User: The target is a bacterial tetratricopeptide repeat protein.

Target sequence: MNLELKILRRDAIPAALEKAHRYRLLNEPEQAESICEDVLSIDPDNQAALASLILALTDRFGSSRPVPPRYVRELLPRLTGDYERAYFAGIIAEREGIAWLRSGQPRSGEAAFVCFHDAMNHFETAEALSPPANDDALLRWNSCARMIMKHPDVYPTDVLATEVYVGD

Starting binder: MLTEKEKRKKKRKKQLAEIFVTHIKKSAKRLGKAVKNGASDEKVIEDAEFLLYLIKNFLELLKKD

This is the structural model for those sequences.
């Protein structure tokens, strides 16, 4: 069955994107995703819609109806700014790492570590490209580092025990 | 002579490398168990490919200056 979708008016795009943002805050990312798709159907290069869509799709990682991270990464070339491409690549990798941790599978710690390390690399690139006074990438880098340090499955060594026992 | 920034970067790289090696050892153990226990070829390939993935990412860390 193939239903014909209704077409959003171009002058309604700003209000639609505000609604998509609100749906994300309400933890309804599929509603936000649907609105972003309506915007992109009439304005395919809308940068705010692309960013909101990426965020909505990454909110689905680890959910009952997940989307593959590679699908979300395919949206990155459509972002025109080098900073935005690096920053959102970091977000995708970070949220994939969190989904691994939530899964609890036998290799989830190893997989999450690689994801957080990949995210940190992307955030380093974004930090070098960021405008003055924009510390978003720095803050996310630190969050990834903290996720690694505080999860024994991600940081499995006895490095702390060694440091407490004898200093070199 | 290294600056304080360069010293922290080197220490961080060493810490990340140690974590990678720990995960590589754990993944290799998982692969060895799968083979010893007669797991399906599909499972063994999956574990082996994951180990390769870890090693590839470890090499990327080491090659980065």
């Amino acid at each position: 069955m193939n239903l014909e979708l209704k077409i959003l008016r171009r002058d309604a795009i700003p209000a639609a994107l505000e609604k998509a943002h609100r749906y994300r805050l309400l933890n309804e990312p599929e509603q936000a995703e649907s609105i972003c798709e309506d915007v992109l159907s009439i304005d395919p290069d809308n940068q705010a819609a692309l960013a909101s869509l990426i965020l909505a799709l990454t909110d689905r990682f680890g959910s009952s109806r997940p989307v593959p991270p590679r699908y979300v990464r395919e949206l990155l070339p459509r972002l025109t700014g080098d900073y935005e491409r690096a920053y959102f690549a970091g977000i995708i990798a970070e949220r994939e790492g969190i989904a691994w941790l939530r899964s609890g599978q036998p290799r989830s710690g190893e997989a999450a570590f690689v994801c957080f390390h990949d995210a940190m690399n992307h955030f380093e690139t974004a930090e070098a490209l960021s405008p003055p006074a924009n510390d978003d990438a720095l803050l996310r880098w630190n969050s990834c580092a903290r996720m690694i340090m505080k999860h024994p499955d991600v940081y499995p060594t006895d490095v702390l025990a060694t440091e407490v026992y004898v200093g070199d | 002579m290294l600056t304080e920034k360069e010293k922290r970067k080197k220490k961080r790289k060493k810490q990340l490398a140690e974590i990678f090696v720990t995960h590589i050892k754990k993944s290799a153990k998982r692969l060895g168990k799968a083979v010893k226990n007669g797991a399906s070829d599909e499972k063994v390939i999956e574990d082996a490919e994951f180990l390769l993935y870890l090693i590839k990412n470890f090499l990327e860390l080491l090659k980065k200056d």

The structures and binding effects discussed here are computed, not measured, and may be mistaken.

What happens in the first step, which makes the binder substitutions L16T and F20V?

Advisor: The pair is predicted to weaken binding greatly, so the starting binder remains the current lead. L16 and F20, on its first helix, both rest against target F113 and H117, whereas the variant cannot be placed reliably. The smaller side chains probably cover those rings too poorly, though their effects cannot be separated.

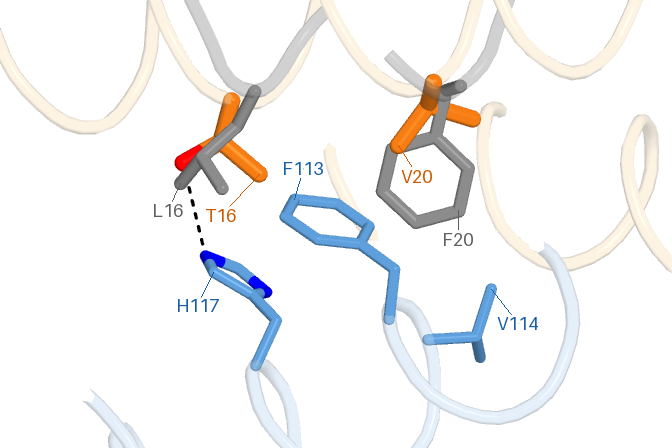
L16T and F20V near target F113, V114 and H117, with old side chains gray, new ones orange and target residues blue. The close-ups each come from a single predicted structure, whose polar contacts are dashed; the discussion ignores those that don't recur across predictions.

User: What about F20W with T22H?

Advisor: The score is about level, and neither is kept. W20 retains the contacts of F20 with target F113 and H117, reaches V114 and hydrogen-bonds to H117. H22 lies against target P156, as T22 does. Larger rings seem to fit here without a net benefit.

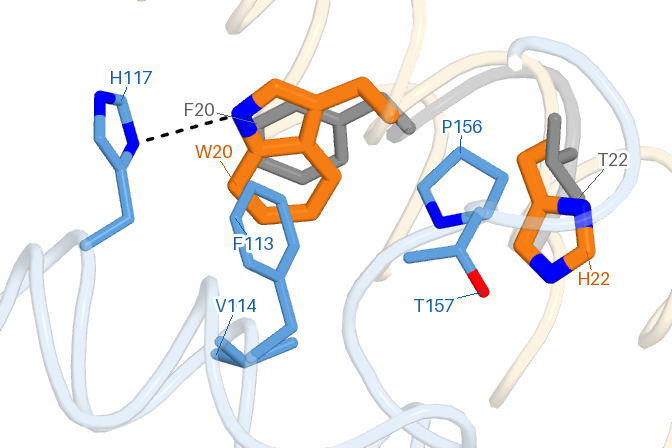
F20W and T22H with target F113, V114, H117 and P156.

User: How do R30L and N57F fare together?

Advisor: They are far inferior by the score and are dropped. In the current lead, R30 hydrogen-bonds to the backbone of target P106, lies along R107 and forms a salt bridge with E110. N57, on the binder's second helix, touches target V114. The variant has no dependable pose. Leucine cannot make arginine's polar links, but the bulk of F57 may also contribute.

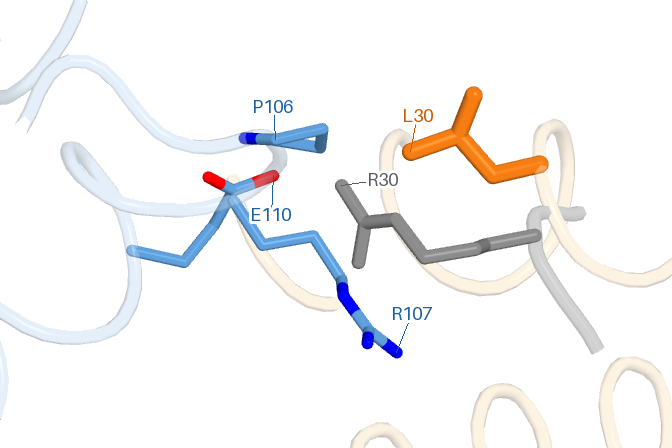
R30L beside target P106, R107 and E110.

User: And I19H with S27R?

Advisor: The modelled interaction gets much weaker, so the current lead stands. I19 sits against target F113 and Y155, while S27 only grazes target E110. No convincing arrangement emerges for the variant. A polar ring in a hydrophobic patch, a long arginine in place of a small serine, or both could be responsible.

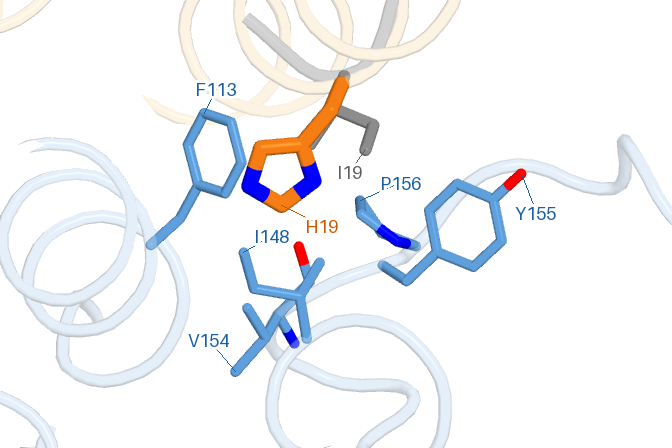
I19H laid onto the earlier design's pose, near target F113, Y155 and P156.

User: What does K64A do?

Advisor: Predicted binding is essentially unchanged, and K64 stays. From the binder's tail, this lysine hydrogen-bonds to target N121 and pairs with target E124. Alanine makes no lasting contact, which suggests that these polar links add little.

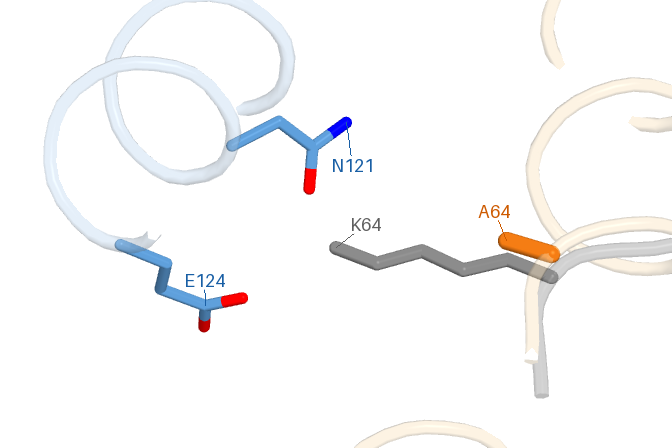
K64A with target N121 and E124.

User: What is the effect of N57D?

Advisor: It is predicted to weaken binding sharply and is not kept. N57 rests on target V114, whereas D57 puts a negative charge near target D118. The two side chains are similar in size, so repulsion is the likely cause, even though binder Y53 gains a hydrogen bond to that same target aspartate.

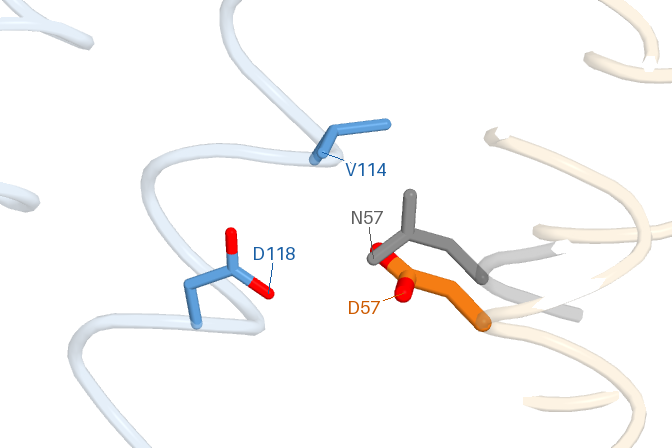
N57D near target V114 and D118.

User: How does I19W compare?

Advisor: It roughly ties with the current lead by the score, so I19 remains. Tryptophan keeps the contacts with target F113 and Y155 and adds V114, but the binder shifts. Its H23 gains a hydrogen bond to target E110, while its R12, F20 and T22 leave target W141, F113 and P156, respectively. The gains and losses may cancel.

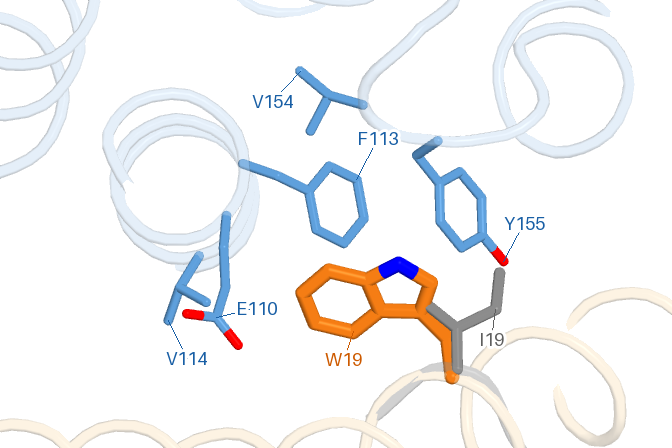
I19W with the old binder laid onto the new pose, near target F113, V114 and Y155.

User: What comes of E18K?

Advisor: The modelled interaction gets stronger, and this variant becomes the current lead. E18, on the first helix, only brushes target V159, while K18 forms a salt bridge with target E163. Reversing the charge probably suits this acidic stretch of the target.

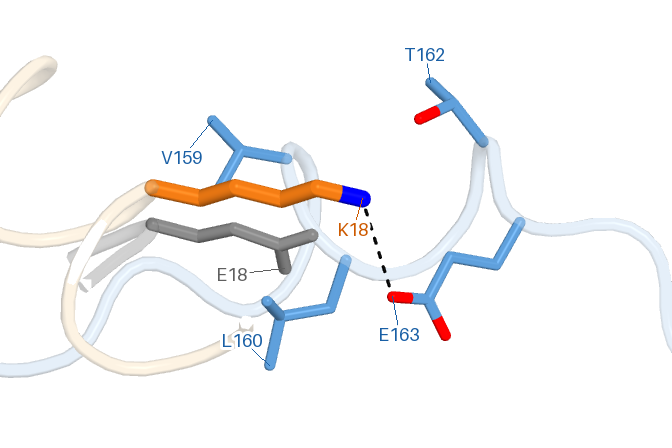
E18K with target V159, L160, T162 and E163.

User: With K18 in place, what about H23Q?

Advisor: That substitution is inferior by the score, and H23 stays. Glutamine preserves the contacts with target E110 and F113 and the hydrogen bond to the backbone of V154, but no longer nestles against that valine. The salt bridge from binder K18 also disappears. Histidine's shape may therefore matter beyond its hydrogen bond.

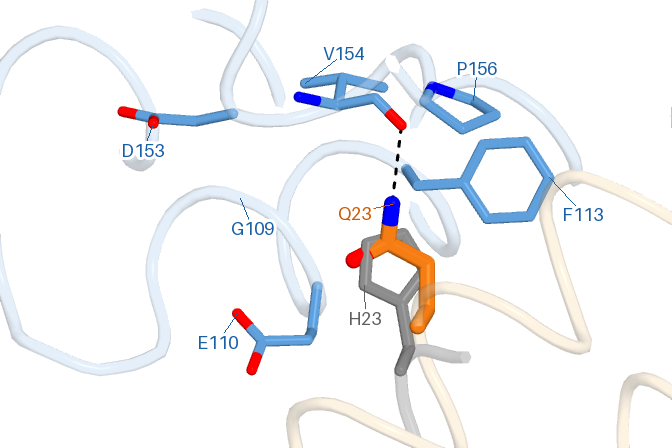
H23Q among target E110, F113, D153 and V154.

User: And K64N?

Advisor: The modelled interaction holds about steady, and the current lead is unchanged. Asparagine gives up the lysine's hydrogen bond to target N121 and finds no stable partner. As with alanine, the loss seems to cost little.

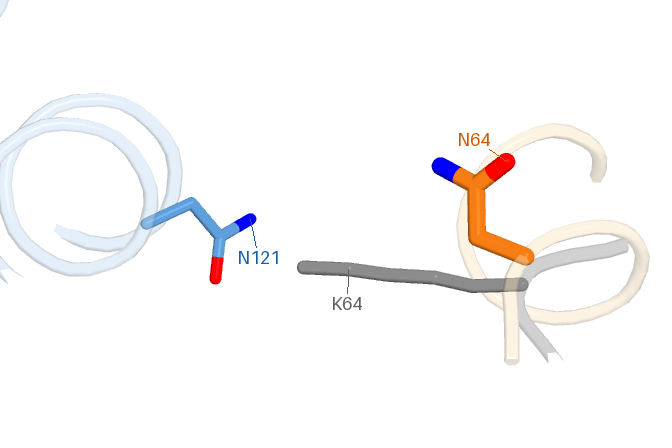
K64N beside target N121.

User: What happens with I19L?

Advisor: It is predicted to weaken binding and is set aside. Leucine still meets target F113 and Y155 but trades P156 for V159, and binder K18 loses its salt bridge to target E163. Both side chains are hydrophobic and equal in size, so branching is the likely difference.

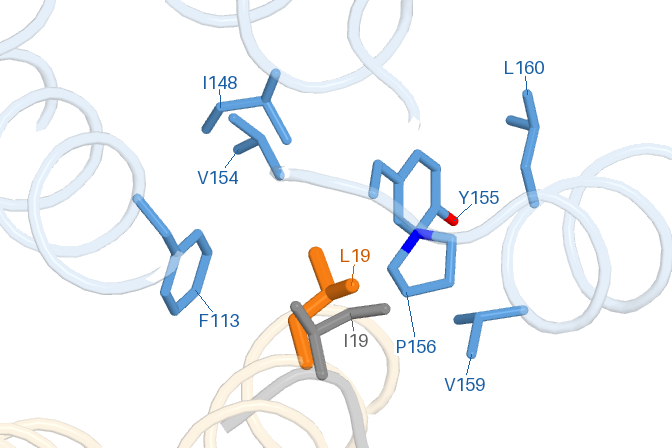
I19L with target F113, Y155, P156 and V159.

User: How does L16F fare?

Advisor: L16F is superior by the score and joins K18 in the current lead. In the preceding lead, L16 touches only target F113, while F16 reaches H117, M120 and Y155 as well. The broad ring appears to fill this largely aromatic surface more completely.

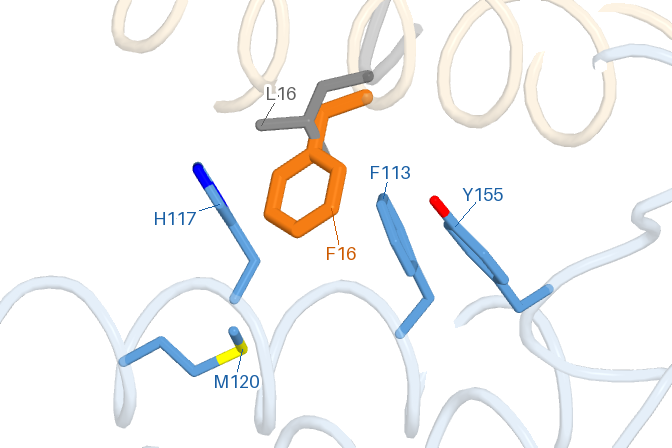
L16F among target F113, H117, M120 and Y155.

User: What does I19L do alongside F16?

Advisor: The modelled interaction again gets weaker, so I19 is retained. Leucine keeps target F113 and Y155 but exchanges P156 and L160 for V159. Binder F16 also loses target Y155, and binder Q15 loses target L160. Isoleucine's shape may help seat its neighbours.

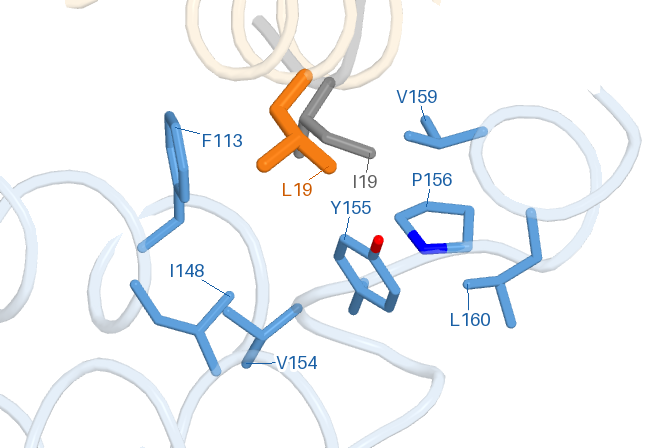
I19L near target F113, Y155, P156, V159 and L160.

User: What about I19A together with T22M?

Advisor: This step is far inferior by the score, and neither substitution carries forward. A19 still touches target F113 and Y155 but no longer P156 or L160. M22 keeps the threonine's contact with target P156 and adds V159. A gap left by alanine is a plausible cause, though methionine's share is unknown.

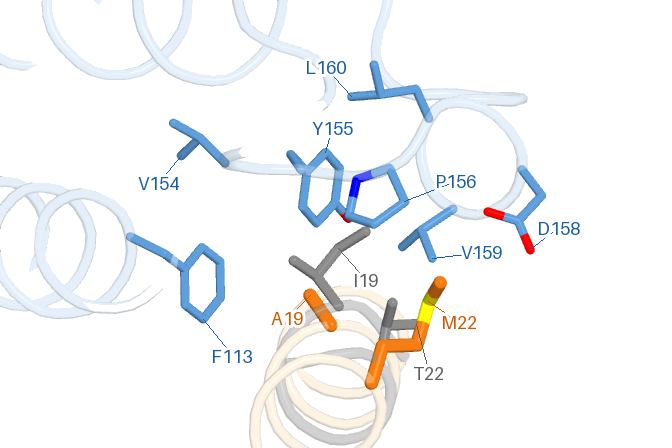
I19A and T22M with target F113, Y155, P156, V159 and L160.

User: And Q15W with L54R?

Advisor: Together they are predicted to weaken binding severely, and both are dropped. In the current lead, Q15 lies against target L160 and L54 against target E110. Either larger side chain might crowd the interface, but the variant's placement is too uncertain to tell.

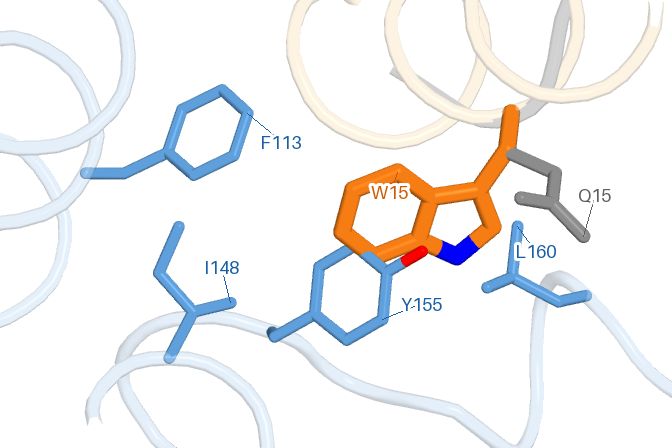
Q15W laid onto the earlier design's pose, near target F113, I148, Y155 and L160.

User: How does H23Y compare?

Advisor: By the score it is inferior, so H23 remains. Tyrosine keeps target E110 and F113 and the hydrogen bond to the backbone of V154, but leans on P156 in place of V154. Binder Q15 and K18 also lose target L160. Like glutamine, it suggests that the hydrogen bond alone cannot replace histidine's fit.

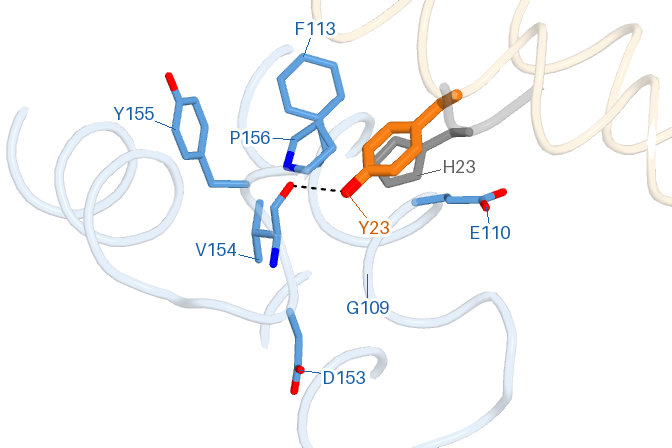
H23Y among target E110, F113, V154 and P156.

User: What is the effect of D47N?

Advisor: Predicted binding hardly moves, and D47 stays. In the current lead, this second-helix aspartate only skims target R107, and asparagine makes no persistent contact. The charge seems to contribute little here.

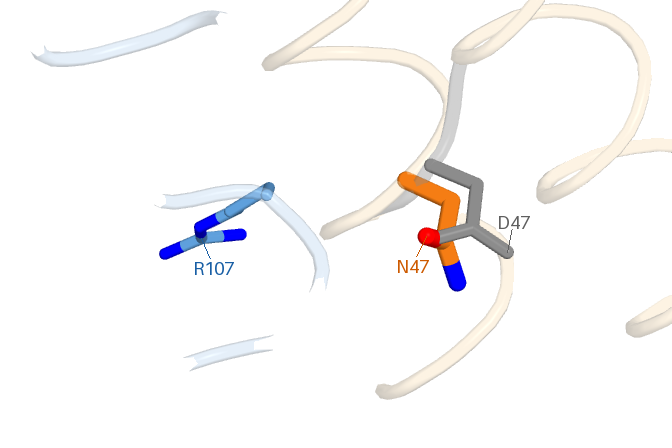
D47N beside target R107.

User: What do L54V and L61H do together?

Advisor: They are predicted to strengthen binding, and both enter the current lead. V54 gives up the leucine's contact with target E110. H61 rests against target H117, as L61 does, and adds a hydrogen bond to it. Meanwhile, binder K64 loses its polar links to target N121 and E124. The new hydrogen bond may explain the gain, but neither substitution is tested alone.

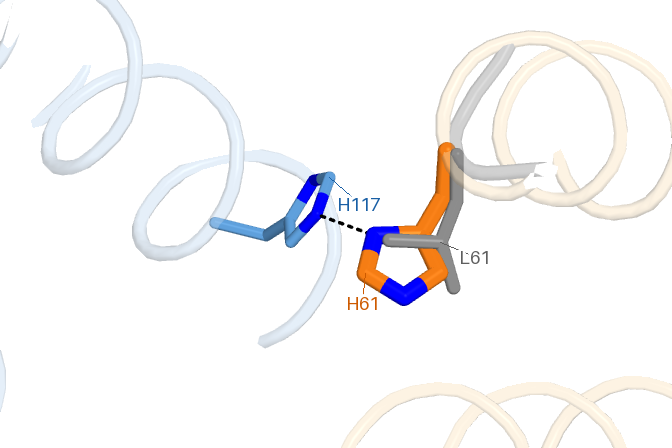
L61H beside target H117.

User: Which design ranks highest overall, and what does this target want from a binder?

Advisor: The design carrying L16F, E18K, L54V and L61H ranks highest. It is far superior to the start by the score, and its interface is predicted with confidence.

Its sequence: MLTEKEKRKKKRKKQFAKIFVTHIKKSAKRLGKAVKNGASDEKVIEDAEFLLYVIKNFLEHLKKD

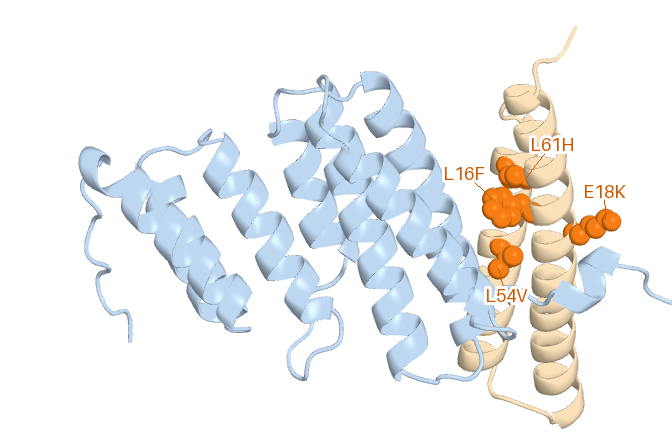
The whole final complex, with the target pale blue, the binder pale orange and side chains that differ from the start as orange spheres.

The predictions favor a hydrophobic core on the binder's first helix, covering target F113, H117 and Y155: phenylalanine at 16, isoleucine at 19 and an aromatic ring at 20. Beside it, they prefer H23, which both fits against target V154 and hydrogen-bonds to its backbone. Lysine is favored over glutamate at binder position 18, although in the final model it touches target L160 and lacks the salt bridge to E163.

Around this core, binder R30 and F50 engage target R107 and E110, while binder Y53 and N57 cover target V114. A smaller hydrophobic residue at binder position 54 and a histidine at 61 are favored as a pair, and the charges at 47 and 64 appear dispensable.

The predictions argue against a negative charge at binder position 57, leucine at 19, and glutamine or tyrosine at 23. Shrinking 16 and 20, putting alanine or histidine at 19, replacing R30, or enlarging 15 and 54 also looks risky, though that evidence comes only from paired substitutions.